# Nanobody design against a glutaredoxin-like protein

A tyrosine set among acidic side chains marks a mostly helical face of the target, the glutaredoxin-like protein YDR286C homolog from Dictyostelium discoideum. The binder is a 116-residue nanobody. All structures and binding effects described here are computed, not measured.

Target sequence: MLTKILNNFKSINIRFFTRPGCSLCQSAKEIIYPAVEEDFPTNRFTIEEIDIDKENNKQYFDKFKNDVPVGMIDQKIIFKHRIDEDKLYYDLETILRQQIKKEKEEKE

Starting nanobody: QLQLVESGGGLVQAGGSMRLSCAASGSSPYAIRGWHRQAPGKQRELVAAITSGGTDYDDSVKGRFTISRDNTKNTVYLQMNSLKVEDTAVYYCARGFGGDPSLNYWGQGTQVTVSS

In silico complex, binder last:
């Protein structure tokens, strides 16, 4: 979230690694998008879809070709293959709590 | 979009039991939810929370209160046993974010009154 106040923090970016024709990827989208858009405060999370089959994404293809869909925040994998919704919500809430704590510390 | 509706409150004698319900709509049944309470003249305080890591309780209610959920009904319950007069409060169902109450989504509250 970029605001007029002072906050330099961006929304928490979820990198969502996918492939064309991946039915598990489509099922994961049907979980992750409503979670981010409806169950968390507006603009706290963004989703960046990364097609691992594109030529400039070869490093991700080599890493995730047998694991898609993969969701990652920074260097932490938050889901792989199938989404466990309990774990997803726990992880997203934990990450957001840490960011809010950092925002409060910087304003002091 | 998110709606939280508490029910089940009322008057009960000390030592009695009561079950509160919190029905949600517009939110996944897996979203983290909890119960808070606010006694007259006091700040709102966490009573119980339910997460994928389990349940968590304020020390004052451990062993007496149980939080649970029914995902098919998108409903969270608070079973309150061995009630004490000091449990008298408005009980709020909440959807919490990061331990900051200002970011919680709140229901309207349900009054619980425990008489001696």
């Amino acid at each position: 979230m970029l605001t007029k106040i002072l906050n330099n923090f961006k929304s928490i970016n979820i990198r969502f690694f996918t492939r064309p024709g991946c039915s598990l990827c489509q099922s994961a989208k049907e979980i992750i998008y409503p979670a981010v858009e409806e169950d968390f405060p507006t603009n706290r999370f963004t989703i960046e879809e990364i097609d691992i089959d594109k030529e400039n994404n070869k490093q991700y293809f080599d890493k995730f070709k047998n694991d898609v869909p993969v969701g990652m925040i920074d260097q932490k994998i938050i889901f792989k293959h199938r989404i466990d919704e309990d774990k997803l919500y726990y992880d997203l809430e934990t990450i957001l709590r840490q960011q809010i704590k950092k925002e409060k510390e910087e304003k002091e | 979009q998110l709606q939280l509706v508490e029910s089940g409150g009322g008057l009960v004698q000390a030592g009695g039991s009561m079950r509160l319900s919190c029905a949600a709509s517009g939110s996944s049944p897996y979203a983290i939810r909890g119960w808070h309470r606010q006694a007259p003249g006091k700040q709102r305080e966490l009573v119980a929370a339910i997460t994928s890591g389990g349940t968590d309780y304020d020390d004052s209610v451990k062993g007496r209160f149980t939080i649970s959920r029914d995902n098919t009904k998108n409903t969270v319950y608070l079973q309150m046993n061995s009630l004490k007069v000091e449990d008298t409060a408005v009980y709020y169902c909440a959807r919490g974010f990061g331990g900051d109450p200002s970011l919680n989504y709140w229901g309207q509250g349900t009054q619980v009154t425990v008489s001696s």

That tyrosine is the target's Tyr89. Numbering is sequential along each chain and follows no antibody scheme, and CDR1, CDR2 and CDR3 are the nanobody's binding loops. Each mutant is made from the best design so far, the incumbent, and compared with it. The first incumbent is the starting nanobody, which has no reliable predicted position on the target.

## 1. G53R and N104D

With G53R and N104D, the binder's predicted hold on the target is essentially unchanged. Arg53 in CDR2 rests against target Tyr90. Asp104 in CDR3 forms a salt bridge with target Arg97 but also lies near target Glu93, so attraction and repulsion may offset each other. Neither mutation is kept.

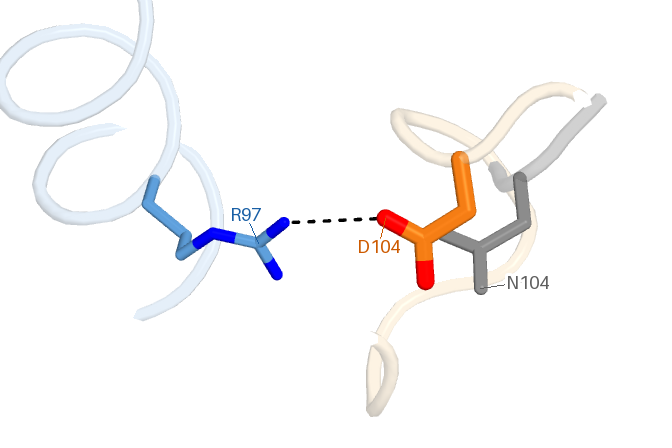
N104D is shown near target Arg97, with the old side chain in gray, the new one in orange and the target in blue. Only one of the repeated predictions is pictured each time, with dashes for its possible hydrogen bonds; the text goes by what most predictions agree on, which may be fewer bonds.

## 2. N104D

The predicted binding verdict for N104D alone is steady. Turning this CDR3 amide into an acid leaves the binder without a dependable placement, so there are no contacts to interpret. The starting design remains the incumbent.

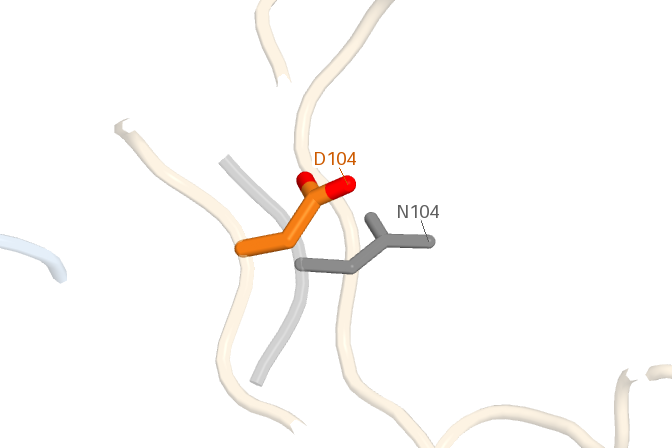
N104D is shown with no target residue near enough to draw.

## 3. S52Q

For the binder carrying S52Q, the modelled association is on par with the incumbent's. Glutamine gives CDR2 a longer polar side chain, but the binder still does not settle on the target, and Ser52 stays.

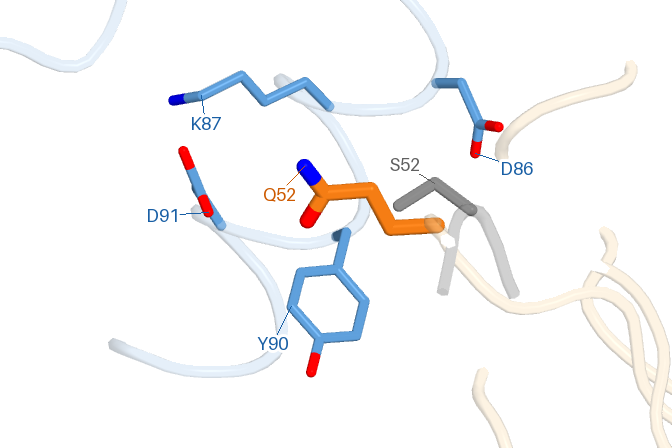
S52Q is shown with target Asp86, Lys87, Tyr90 and Asp91.

## 4. I32P and T51S

With I32P and T51S, the predicted hold tightens. The binder now takes a defined position, with Pro32 in CDR1 lying against target Glu93 and Ser51 in CDR2 hydrogen bonding to the same glutamate. Proline may restrain its loop, and a small hydroxyl is a natural partner for a carboxylate, but neither mutation is tested alone. Both go into the new incumbent.

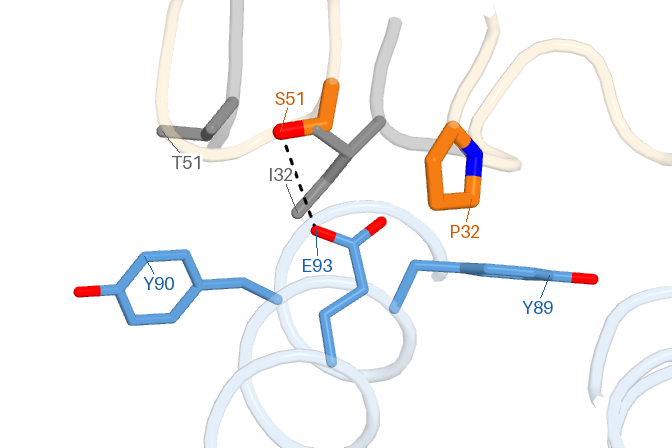
I32P and T51S are shown with target Tyr89, Tyr90 and Glu93.

## 5. G53R

The computed verdict for G53R is greatly improved binding. Gly53 only grazes target Tyr90 and Glu93, whereas Arg53 packs against both, forms a salt bridge with Glu93 and hydrogen bonds to target Thr94. Binder Ser52 also comes to rest on target Tyr89, while binder Pro32 loses its packing against Glu93.

Arginine's long stem and positive tip suit an aromatic ring beside an acid, apparently enough to outweigh the nearby positive charge of target Arg97. G53R brings no gain in mutant 1, so its benefit probably depends on the surrounding sequence. This mutant becomes the incumbent.

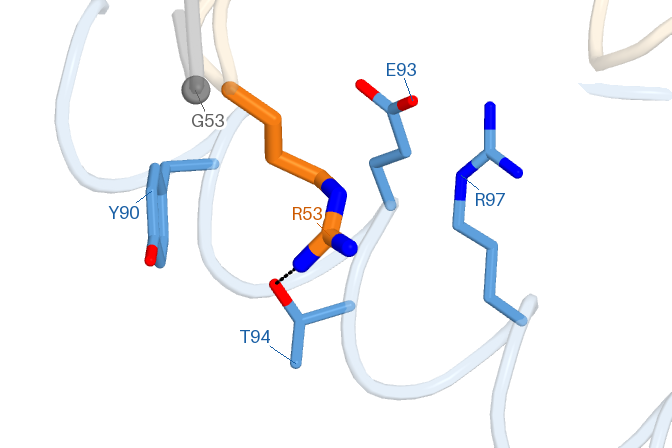
G53R is shown with target Tyr90, Glu93, Thr94 and Arg97.

## 6. P32R and N104D

For the binder carrying P32R and N104D, the predicted association is disfavored relative to the incumbent. Where Pro32 brushes target Asp39 and Glu93, Arg32 bonds through its backbone to Glu93 but brings positive charge close to target Arg97. Binder Asp104 finds no lasting partner.

CDR3 gains hydrogen bonds to target Asp39, Arg97 and Lys104, while binder Ala31, Ser51 and Ser52 lose contacts with target Asp39, Glu93 and Tyr89, respectively. Those losses and the repulsion may outweigh the gains. The pair is dropped.

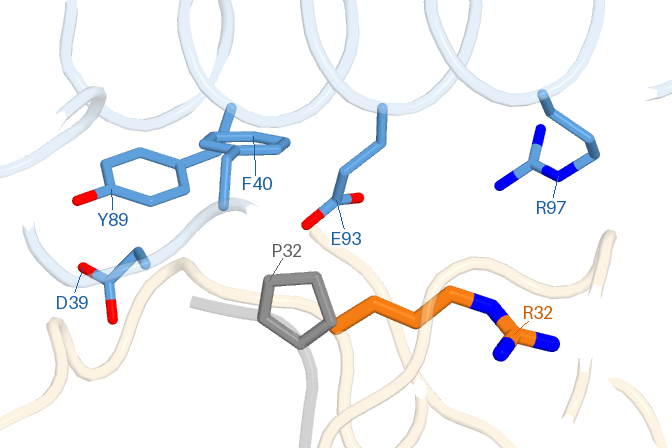
P32R is shown with target Asp39, Phe40, Tyr89, Glu93 and Arg97.

## 7. P32R

With P32R alone, the modelled hold loosens. Arg32 scarcely reaches target Glu93, which loses its salt bridge with binder Arg53 and its packing with binder Phe97. Binder Ser52 also gives up a hydrogen bond to the backbone of target Asp86. New packing by binder Arg53 on target Thr94 and binder Asp100 on target Ile5 seems too little compensation. The incumbent keeps Pro32.

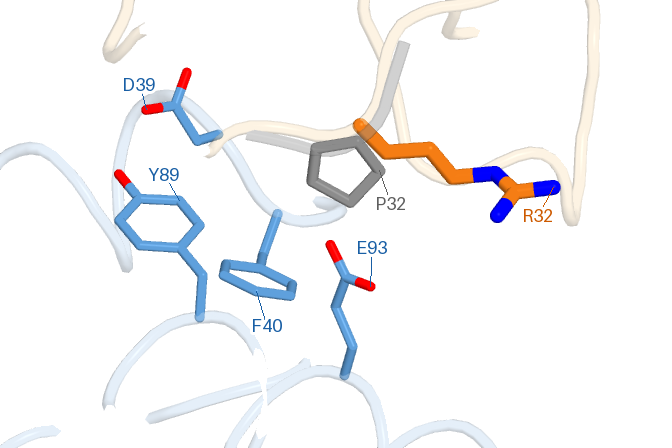
P32R is shown with target Asp39, Phe40, Tyr89 and Glu93.

## 8. P32R and G96I

The predicted verdict for P32R with G96I is improved binding. The binder shifts on the target, and the glancing contacts of Pro32 give way to a hydrogen bond from the Arg32 backbone to target Glu93. Binder Arg95 gains a salt bridge with Glu93 and a hydrogen bond to the backbone of target Asp39, and binder Arg53 pairs with target Asp86. In exchange, binder Ala31 leaves Asp39, Ser51 releases Glu93, and Ser52 loses its bond to the Asp86 backbone.

Position 96 in CDR3 has no persistent target contact as either glycine or isoleucine. Since P32R alone is unfavorable, G96I makes the difference in this background, perhaps by restricting the loop next to Arg95. Both mutations are carried forward.

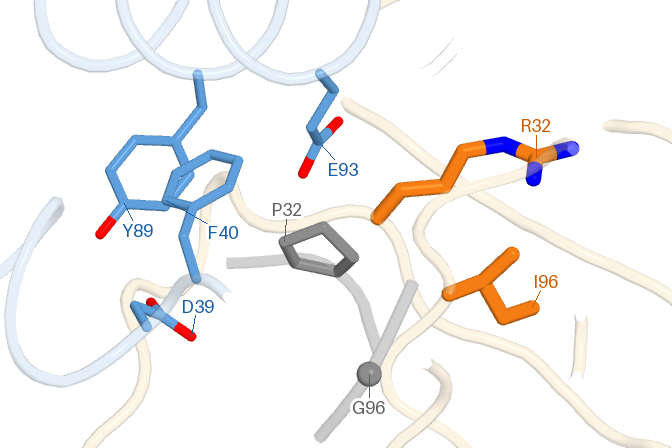
P32R and G96I are shown with target Asp39, Phe40, Tyr89 and Glu93.

## 9. G98Q

For the binder carrying G98Q, the computed association is favored over the incumbent's. Gly98 in CDR3 only skims target Arg97 and Ile100, whereas Gln98 lies against Arg97. A neutral polar side chain can cover an arginine without repelling it, which plausibly outweighs the lost packing of binder Leu103 on target Ile100. This mutant takes over as incumbent.

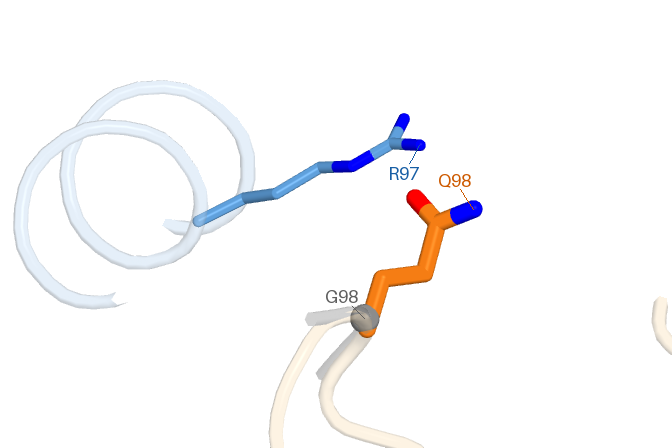
G98Q is shown with target Arg97.

## 10. R32P and Q98L

With R32P and Q98L, the predicted hold loosens sharply. Pro32 touches target Glu93 without the backbone hydrogen bond, and Leu98 makes only marginal contact with target Glu93 and Arg97. Binder Ser52, Phe97 and Gly99 lose their contacts with target Asp86, Leu96 and Lys104, respectively. Binder Arg53 gains a hydrogen bond to target Tyr90 but approaches the like charge of Arg97. Either mutation could drive this broad disruption, and neither is kept.

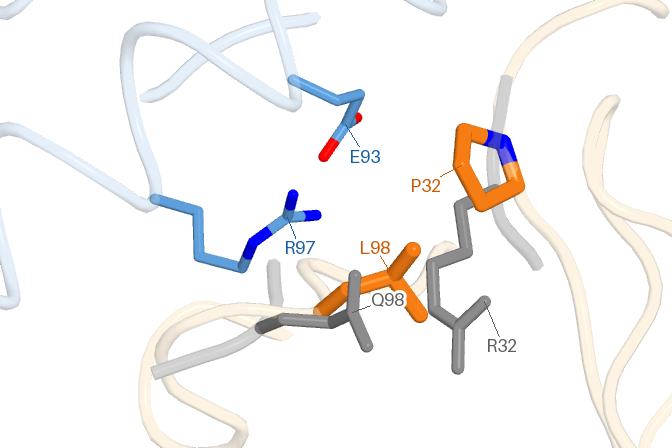
Q98L and R32P are shown with target Glu93 and Arg97.

## 11. P29Y and A31R

The modelled verdict for P29Y with A31R is greatly worsened binding. In the incumbent's CDR1, Pro29 just reaches target Glu85 and Ala31 sits against target Tyr89. With larger residues at both positions, the binder can no longer be placed reliably. Crowding near Tyr89 or a change in loop shape without the proline could be responsible. The incumbent stands.

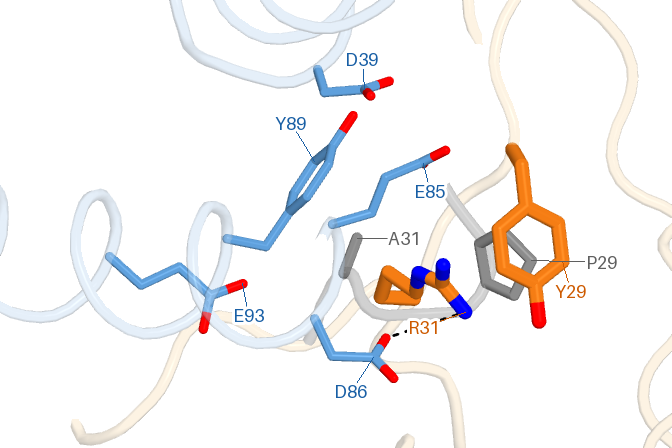
A31R and P29Y are shown with target Asp39, Glu85, Asp86, Tyr89 and Glu93.

## 12. Y105W

For the binder carrying Y105W, the predicted association is about level with the incumbent's. Tyr105 in CDR3 hydrogen bonds to the backbone of target Phe40. Trp105 instead spreads over target Glu38, Asp39 and Phe40, and binder Leu103 regains target Ile100. Trading a polar bond for broader packing appears to be an even exchange, and Tyr105 stays.

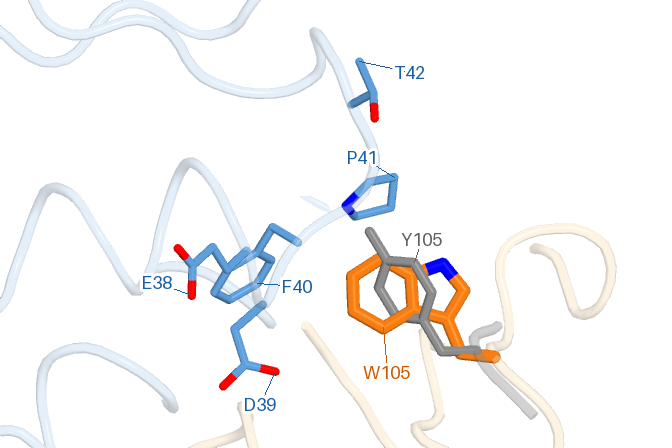
Y105W is shown with target Glu38, Asp39, Phe40, Pro41 and Thr42.

## 13. S28R

With S28R, the computed hold loosens. Both serine and arginine at this CDR1 position bond through their backbone to target Asp39 and lie against target Tyr89. Arginine turns a hydrogen bond with target Glu85 into a salt bridge, and binder Leu103 picks up target Ile100, but binder Ser52 loses its bond to target Asp86. Accommodating the larger residue may cost more than the charge pair returns. The mutation is dropped.

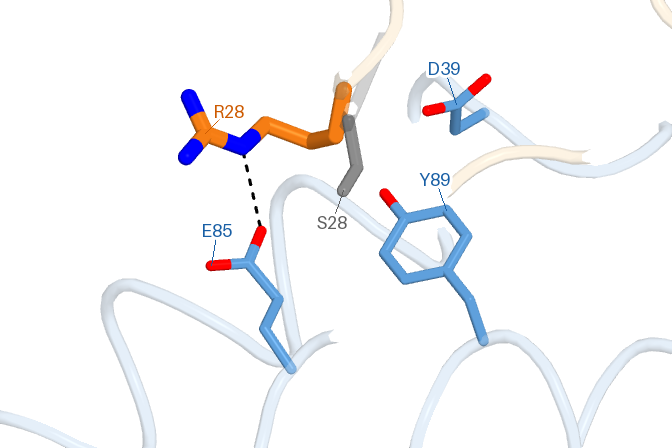
S28R is shown with target Asp39, Glu85 and Tyr89.

## 14. R32S and Q98S

The predicted binding verdict for R32S with Q98S is steady. Ser32 preserves the backbone bond to target Glu93 and adds a side-chain bond to it. Ser98 hydrogen bonds to target Arg97 in place of glutamine's packing, and binder Arg53 gains a bond to target Tyr90. This suggests that position 32 need not be positive, although the mutations could be compensating for each other. The incumbent is retained.

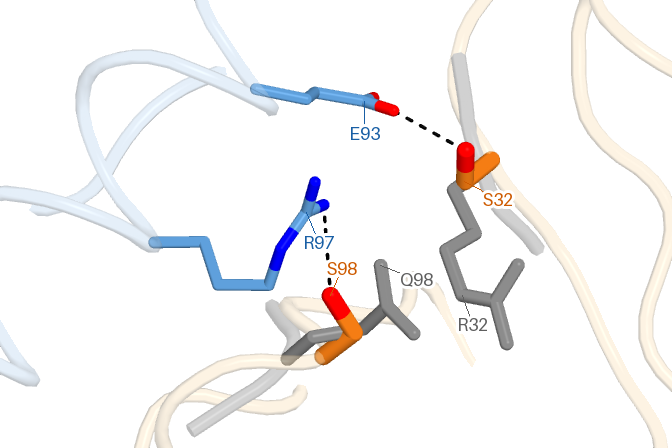
Q98S and R32S are shown with target Glu93 and Arg97.

## 15. Q98G and S102G

For the binder carrying Q98G and S102G, the modelled association is less favorable than the incumbent's. Gly98 gives up the packing on target Arg97, and position 102 in CDR3 has no stable target contact before or after. Binder Arg95, Phe97 and Leu103 gain packing on target Glu93, Asp39 and Ile100 without making up the difference. The result agrees with mutant 9, though extra flexibility from Gly102 may contribute. Neither mutation is kept.

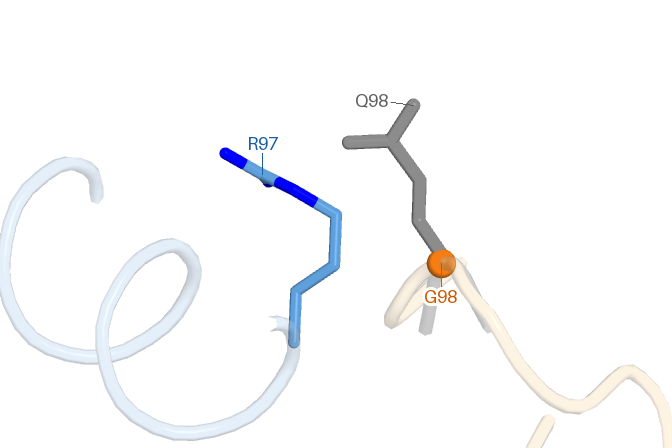
Q98G is shown with target Arg97.

## 16. A31V and R32P

With A31V and R32P, the predicted hold becomes much looser. Val31 reaches target Asp39 as well as Tyr89, while Pro32 again replaces the backbone bond to target Glu93 with packing. Binder Ser27, Ser28 and Ser52 lose their hydrogen bonds to target Asp39, Glu85 and Asp86. Binder Arg69 gains a salt bridge with Asp86, but binder Arg53 ends up near target Arg97.

Mutant 10 shares both R32P and the large decline, which casts suspicion on proline, a residue with no backbone NH to donate. Pro32 is part of the gain in mutant 4, so any penalty probably belongs to the shifted binding position. The incumbent stays.

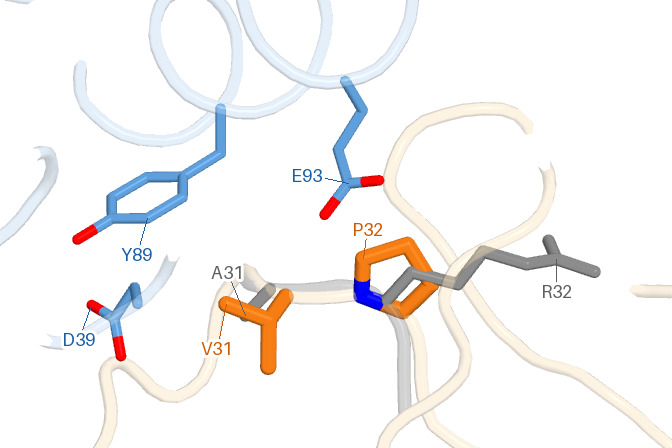
A31V and R32P are shown with target Asp39, Tyr89 and Glu93.

## 17. S52K

The computed verdict for S52K is greatly worsened binding. Ser52 hydrogen bonds to target Asp86, and with lysine there the binder has no trustworthy placement. Lysine's charge should suit this acidic patch, so its length is the likelier problem. Ser52 is retained.

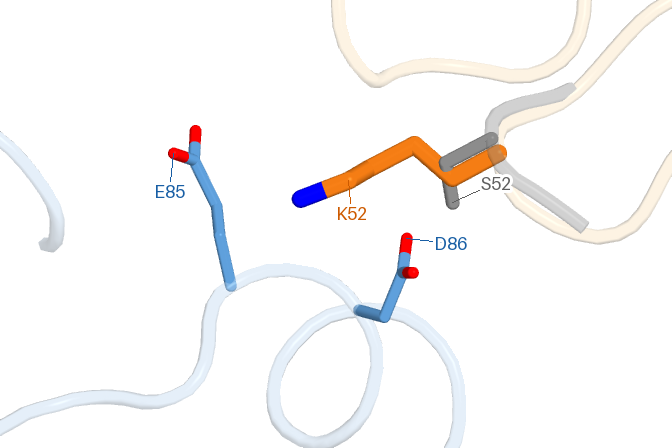
S52K is shown with target Glu85 and Asp86, the old binder overlaid on the new pose.

## 18. S52Y and R53H

For the binder carrying S52Y and R53H, the predicted association is strongly disfavored relative to the incumbent. The mutations replace the serine bonded to target Asp86 and the arginine resting on target Tyr90, and no well-defined complex results. Bulk at position 52 would fit with mutant 17, but the shorter, mostly neutral histidine may also matter. Both are dropped.

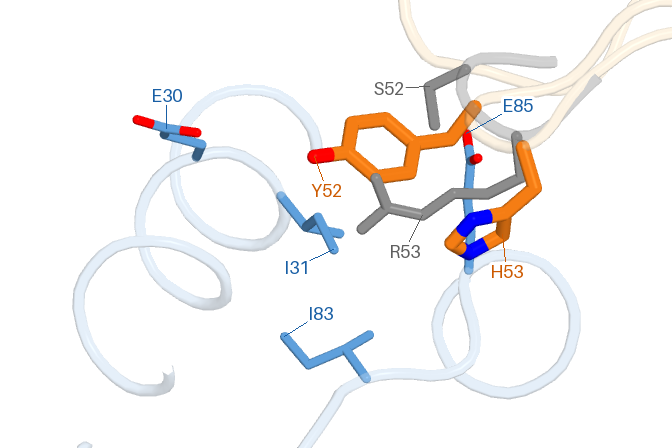
S52Y and R53H are shown with target Glu30, Ile31, Ile83 and Glu85, the old binder overlaid on the new pose.

## The final design

Mutant 9 is the best design overall. It differs from the start by I32R, T51S, G53R, G96I and G98Q, and is predicted to bind far better, with a confidently modelled interface.

Final sequence: QLQLVESGGGLVQAGGSMRLSCAASGSSPYARRGWHRQAPGKQRELVAAISSRGTDYDDSVKGRFTISRDNTKNTVYLQMNSLKVEDTAVYYCARIFQGDPSLNYWGQGTQVTVSS

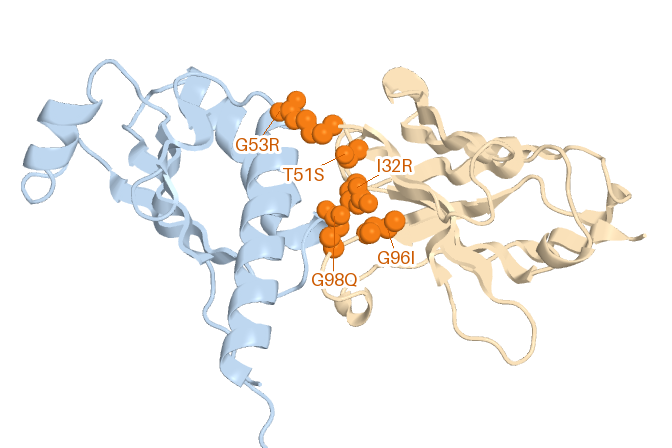
The final complex is shown with the target in pale blue, the binder in pale orange and the side chains that differ from the start as orange spheres.

## What this target wants

The predictions favor small polar side chains against the target's acids: binder Ser27 at Asp39, Ser28 at Glu85 and Ser52 at Asp86. Binder Tyr30 and the compact Ala31 cover target Tyr89, while a long arginine at binder position 53 lies on target Tyr90. Target Glu93 takes a backbone bond from binder position 32, which arginine or serine can supply, and a salt bridge from binder Arg95, which also engages target Asp39.

The rest of CDR3 adds nonpolar packing, with Phe97 against target Phe40, Pro41 and Leu96, and Leu103 against Pro41. Binder Gly99 bonds through its backbone to target Lys104, and binder Asp100 rests on target Ile100. The models favor isoleucine at binder position 96 alongside Arg32, despite its lack of lasting target contact, and a neutral polar residue at 98 facing target Arg97. They accept either tyrosine or tryptophan at 105.

The predictions argue against large residues at binder positions 28 and 52, even with complementary charge. On the less direct evidence of paired mutations, they also discourage enlarging 29 and 31 together, or restoring proline at 32 once its backbone bond has formed. A mutation is best judged in context, since an added contact often costs others elsewhere.